Biochemist: The target is a DUF1223 domain-containing protein from Rhodobacterales.

Target sequence: MMRAQFMRRFLAAMAISTTGLIQTAQADGALVLVELYTSQGCSSCPEADEILSEIAQRDDVLALGLHVDYWDYLGWQDHLAQPEFAERQAAFNTKMDSKYRLVTPQMIFNGRDYVAGAKRQKILDYIEMLSDEPERARVVLSRDGGALKIVITPIEGQSVPSDVHVVSFEPSVEVKIEHGENAGRHMDYVNTVTDWSTVDQWDGATPMSLTYPVEESAHYAVVVQSENLGPVLAARRSD

Starting minibinder: MKIRLEKLDDEELRKAIAEYIKREYGENEDVKKALAPDNTNYKLRIKKMKGYYEVNLEYDGIIYYFEIPLIIN

Co-folded model of the target and the binder:
Amino acid sequence: MMRAQFMRRFLAAMAISTTGLIQTAQADGALVLVELYTSQGCSSCPEADEILSEIAQRDDVLALGLHVDYWDYLGWQDHLAQPEFAERQAAFNTKMDSKYRLVTPQMIFNGRDYVAGAKRQKILDYIEMLSDEPERARVVLSRDGGALKIVITPIEGQSVPSDVHVVSFEPSVEVKIEHGENAGRHMDYVNTVTDWSTVDQWDGATPMSLTYPVEESAHYAVVVQSENLGPVLAARRSD
Amino acid sequence: MKIRLEKLDDEELRKAIAEYIKREYGENEDVKKALAPDNTNYKLRIKKMKGYYEVNLEYDGIIYYFEIPLIIN
């Protein structure tokens, strides 16, 4: 009889103290998704790649580098590039009613705003503005060896029909560029995207849970993005 | 009136492509600034591909990509 009463008191005290501190520091923090469209063959991109490396250290940013292949003809093939990343970029720019579709360097913020060029202060201003906004969906990730469990819960009045993306990336990729417009540069790319997969669609109204196969040693993020490349509702790192 | 870009020499080709970009994309303020009549600080790189030109326009730390057909109006 005394052990049950003692356990209830400890559990309640532990839940109050640990839940309030741990969840606000990690689980409730909004992340601004920053997608940098870049290339090893882009002479204007190294400064933007540096800025991405700096902002990737922030607790309020999920910074991802997406390499495009449309500069490969300039004498250096970017082995990190995938045609699908240029397709994603072009689709976003079309949605923004841009007459042109492809430009580097370009940072896209939460699928809402963009900066072309390495304009440091404008990049920081967008991050600060968006980091003050609440998330529009709750996303909880957990890993079980070979699987990533994704739980999405609506926020009343905020959630909308969305795509669920699972993004794999390499935290650090070292490249020695031997030819082309950047010949002689040594780059340390951060959070280089290796795959961007749309794995499900969410109605924005009912809780959903899904499981995605993963490699235990690999790095993943989950992005819940309004349909048709709309605003990002939430982004989370799996680590 | 059709212009066959592949028949032009290098100087004529660069002029024709710059004018085409200005006409088709000059609504973009950055492109408009890059190709302004008094601006000498842009770079235009052109490579002939099968059936089109790959073109980049670099100005002020931004590089625009275009695919331009061999025959333009």

Structural biologist: Every structure and binding outcome here is predicted rather than measured.

Biochemist: What does R to V at position 45, in the binder's first strand, do?

Structural biologist: Predicted binding is far weaker. The arginine forms a salt bridge with target E181, which valine cannot make. That loss may be the cause, but the variant has no reliable bound structure to inspect. The starting design stays.

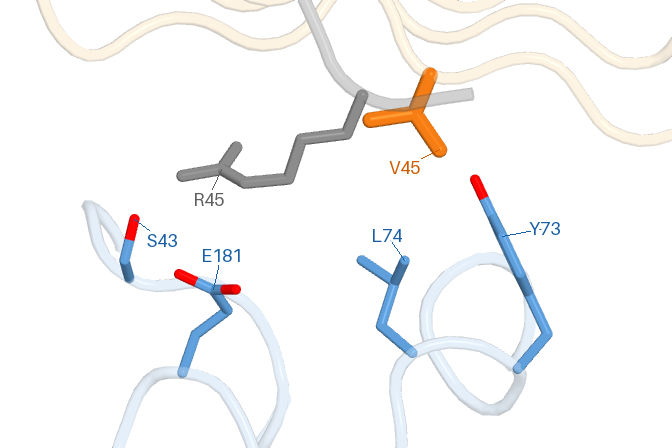
R to V at position 45, with the old side chain gray, the new one orange, and target S43, Y73, L74 and E181 blue. In every panel, a dashed line is a polar contact in that particular model; the description keeps to bonds found in a majority of the models.

Biochemist: And E to A at position 54, in the second strand?

Structural biologist: That is a far better predicted binder and becomes the best design so far. Both side chains rest against target Y73, but now binder Y65 reaches that ring too. Removing a long, charged group may let the tyrosine settle against the binder.

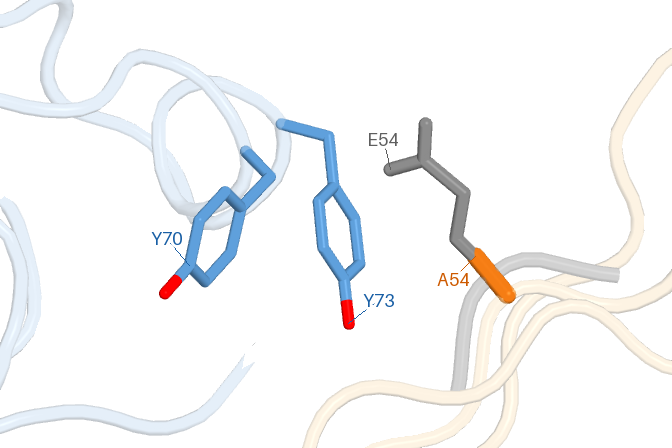
E to A at position 54, beside target Y70 and Y73.

Biochemist: On that background, what about D to E at position 60, in a loop?

Structural biologist: Predicted affinity is about the same, so aspartate stays. It pairs with target K119, whereas glutamate finds no lasting partner, which suggests this salt bridge contributes little.

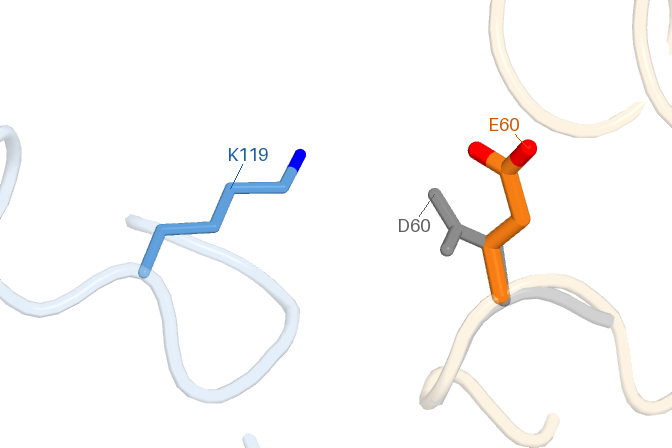
D to E at position 60, with target K119.

Biochemist: How does V to M at position 55 fare together with Y to I at position 65?

Structural biologist: Predicted affinity is far lower, and neither is kept. Binder V55, in the second strand, only grazes target Y73. Binder Y65, in the third, lies against target Y70, W71, Y73 and L102 and pairs with the L102 backbone. Losing that ring is a plausible cause, but the variant cannot be placed with confidence, and either substitution could contribute.

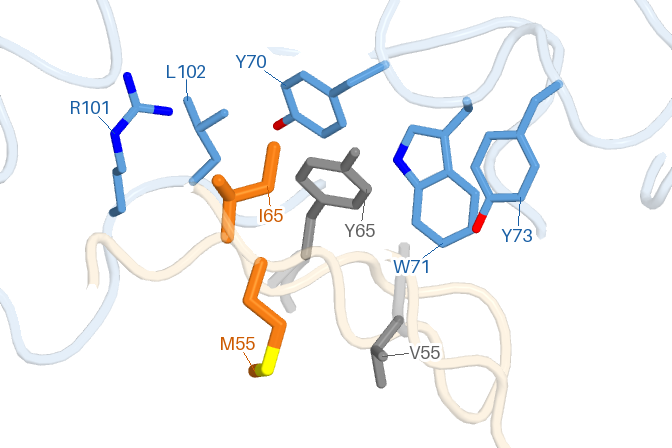
V to M at position 55 and Y to I at position 65, near target Y70, W71, Y73 and L102.

Biochemist: What about Y to A at position 25, in the first helix, with I to F at position 62, in the third strand?

Structural biologist: Predicted binding hardly changes, and the pair is set aside. Position 25 trades packing against target K99 and Y100 for a backbone hydrogen bond to Y100. Position 62 keeps target A116 and exchanges G117 for V103. Binder I21 and V31 also gain contact with target Y100, and binder N28 with target S98, so gains may offset losses.

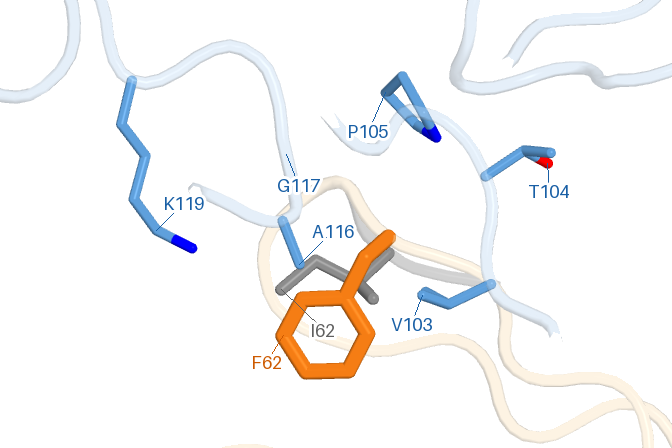
I to F at position 62, near target V103, A116 and G117.

Biochemist: What happens with A to M at position 54?

Structural biologist: It makes a poorer predicted binder, so alanine stays. Methionine still touches target Y73, and binder I63 gains target C42, but binder Y65 loses its contact with target Y73. A long, flexible side chain may crowd this spot even without a charge.

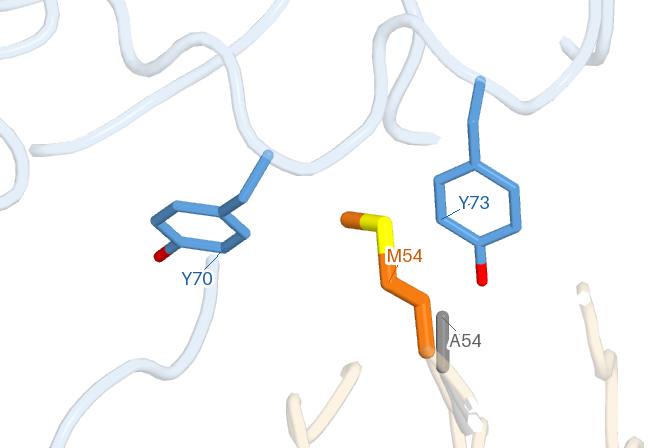
A to M at position 54, beside target Y70 and Y73.

Biochemist: And A to I at position 54 with I to D at position 63, in the third strand?

Structural biologist: Predicted binding is stronger, and both carry forward in the best design so far. Binder I54 still rests on target Y73. Aspartate 63 keeps the packing against target W71 and backbone pairing with T104, while adding contact with C42 and hydrogen bonds to S43, its backbone, and S44. A carboxylate can accept hydrogen bonds from this serine loop, as isoleucine cannot.

Binder R45 and N56 also gain backbone hydrogen bonds to target Y73, while binder Y25, E58 and Y65 lose contacts with target Y100, S44 and Y73, respectively. The aspartate's bonds are an appealing explanation, but this variant cannot separate the two substitutions.

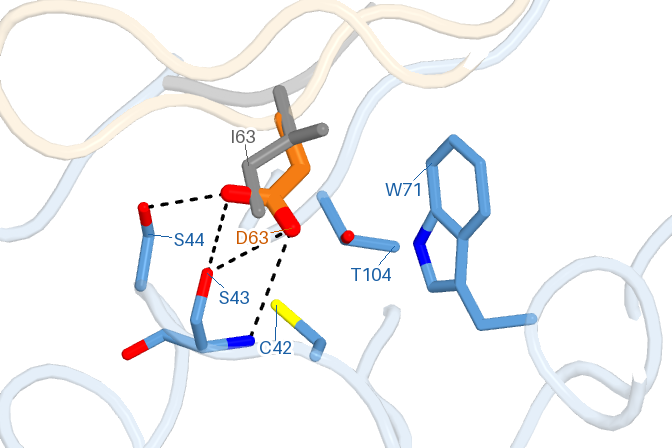
I to D at position 63, among target C42, S43, S44, W71 and T104.

Biochemist: What comes of D to E at position 63 plus Y to E at position 65?

Structural biologist: Predicted affinity is lower, and both are dropped. Binder E63 still bonds to the target's serines. Binder E65 keeps the tyrosine's partners and, like binder E67, gains a salt bridge to target R101. However, binder R45 and I62 lose backbone hydrogen bonds to target Y73 and S44. The longer acid at 63 may shift the strand, or a charge at 65 may suit its aromatic neighbours poorly.

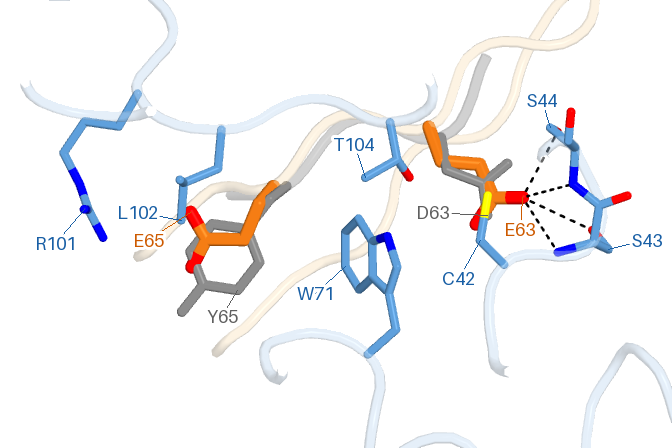
D to E at position 63 and Y to E at position 65, with target S43, S44, W71, R101 and L102.

Biochemist: How about I to V at position 54 with Y to I at position 65?

Structural biologist: The pair weakens predicted binding and is not kept. Valine still meets target Y73. Isoleucine 65 touches target Y70, W71 and L102 but loses the backbone pairing with L102. Binder R45 also loses its bond to target Y73, though binder D30 gains a salt bridge to target K99. The tyrosine may help seat the strand, but its effect is not isolated.

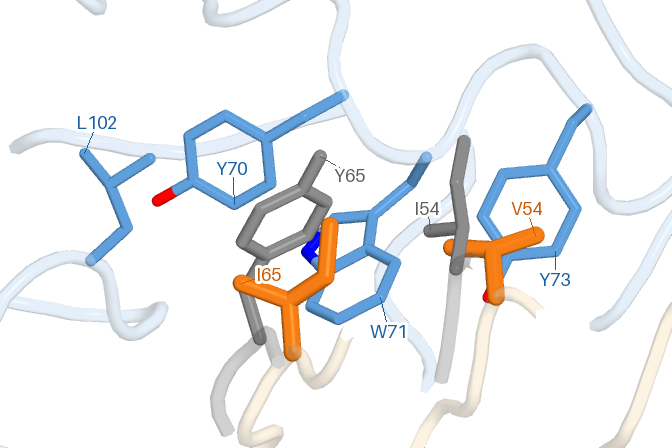
I to V at position 54 and Y to I at position 65, near target Y70, W71, Y73 and L102.

Biochemist: And I to E at position 62 with Y to L at position 64, both in the third strand?

Structural biologist: This is an equally good predicted binder, or nearly so, and the best design so far stands. Glutamate keeps target A116 and gives up G117, adding a hydrogen bond to Y100 and a salt bridge to K119. Leucine covers target Y100 and V103 as tyrosine does, so position 64 may not need a ring, unless the two effects cancel.

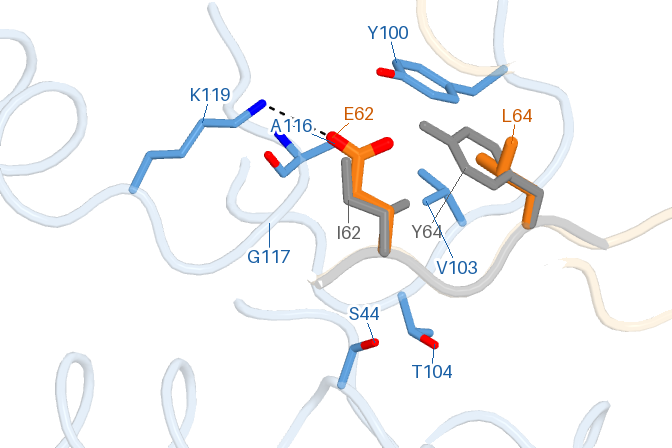
I to E at position 62 and Y to L at position 64, with target Y100, V103, A116 and K119.

Biochemist: What does I to Y at position 62 do alone?

Structural biologist: Predicted binding is weaker, so isoleucine stays. Tyrosine keeps the backbone bond to target S44 and the contact with G117 but loses A116, while binder Y25 regains target Y100. Isoleucine, phenylalanine and glutamate here all reach target A116, which hints that this contact matters.

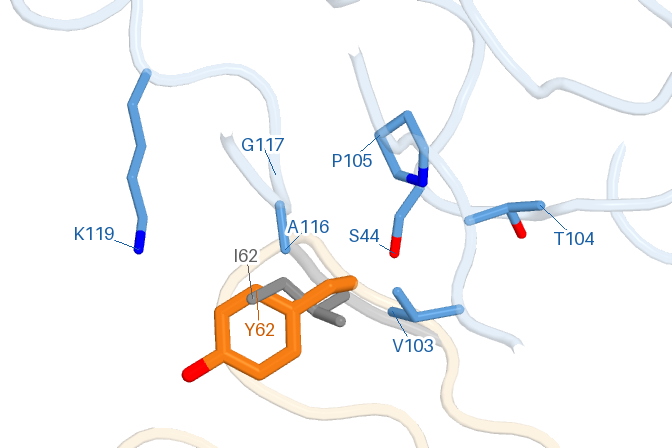
I to Y at position 62, near target S44, A116 and G117.

Biochemist: What about D to T at position 63?

Structural biologist: Predicted affinity is lower, and aspartate is retained. Threonine holds on to target S44, W71 and T104 but loses C42 and the bonds to S43. Binder R45 also loses its bond to target Y73 and its packing against L74 and E181, although binder D30 gains a salt bridge to target K119. A lone hydroxyl probably cannot satisfy the serine loop as a carboxylate does.

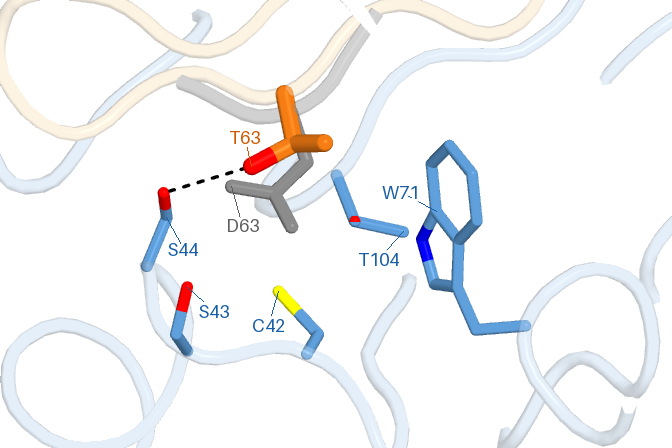
D to T at position 63, among target C42, S43, S44, W71 and T104.

Biochemist: And D to F at position 63?

Structural biologist: It is a poorer predicted binder and is set aside. The ring lies against target C42, S43, S44 and W71, and the backbone still pairs with T104, but the serine hydrogen bonds vanish. Binder R45 and N56 also lose their bonds to target Y73. Nonpolar bulk seems a poor replacement for polar bonding here.

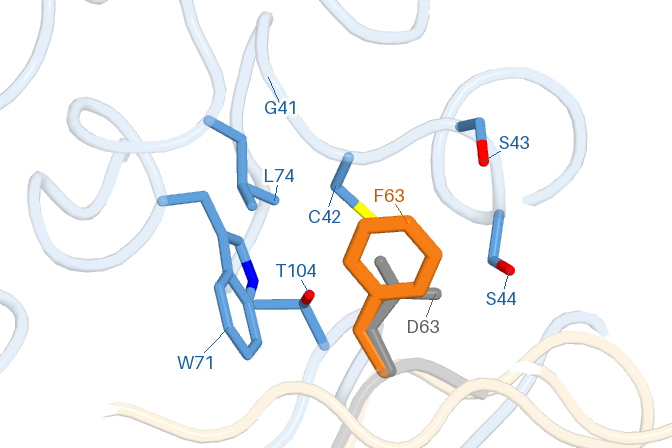
D to F at position 63, with target C42, S43, S44, W71 and T104.

Biochemist: How does N to Y at position 56, in the second strand, fare?

Structural biologist: Predicted binding comes out weaker, so asparagine stays. Tyrosine still touches target W71 and L74 but trades the backbone bond to Y73 for a hydrogen bond to S43. Binder R45 loses its bond to target Y73 and its packing against L74 and E181, so the larger ring may displace that arginine.

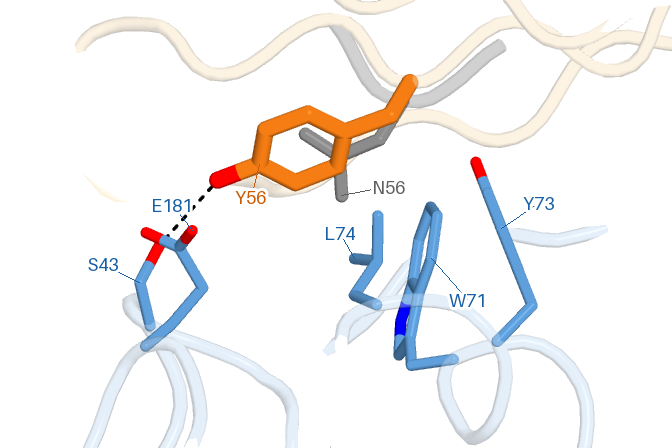
N to Y at position 56, near target S43, W71, Y73, L74 and E181.

Biochemist: What about N to G at position 28, in a loop?

Structural biologist: Predicted affinity is essentially unchanged, and the substitution is not adopted. Asparagine rests against target K99, while glycine only brushes Y100, suggesting this side chain adds little.

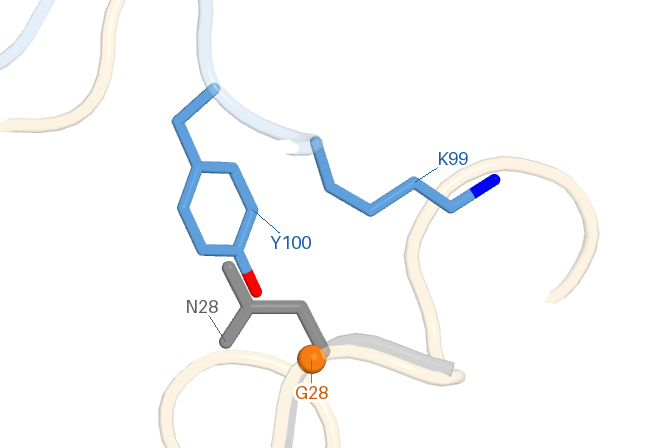
N to G at position 28, beside target K99 and Y100.

Biochemist: Which design is best overall?

Structural biologist: The one carrying E to I at position 54 and I to D at position 63 relative to the start. Its predicted binding is far stronger than the starting design's, and its interface is modelled with confidence.

Its sequence: MKIRLEKLDDEELRKAIAEYIKREYGENEDVKKALAPDNTNYKLRIKKMKGYYIVNLEYDGIDYYFEIPLIIN

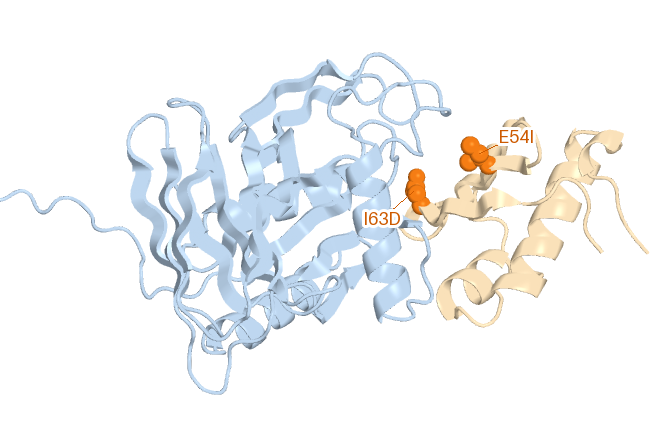
The whole complex, with the target pale blue, the binder pale orange, and binder I54 and D63 as orange spheres.

Biochemist: So what does this target want from a binder?

Structural biologist: The predictions favor a strand whose backbone pairs with target T104 and L102 through binder positions 63 and 65. At 63 they prefer aspartate, bonded to target S43 and S44, over threonine or phenylalanine. At 65 they favor tyrosine against target Y70, W71 and L102, although its replacements all come with a second substitution. Alongside, isoleucine at 62 reaches target A116, and a hydrophobic side chain at 64 covers target Y100 and V103.

On the neighbouring strands, they favor arginine at 45 facing target E181, asparagine at 56, and a compact nonpolar residue such as alanine or isoleucine at 54 against target Y73. They argue against valine at 45, glutamate or methionine at 54, and tyrosine at 56 or 62. Binder loop positions 28 and 60 look tolerant, and extra salt bridges do not by themselves ensure higher predicted affinity.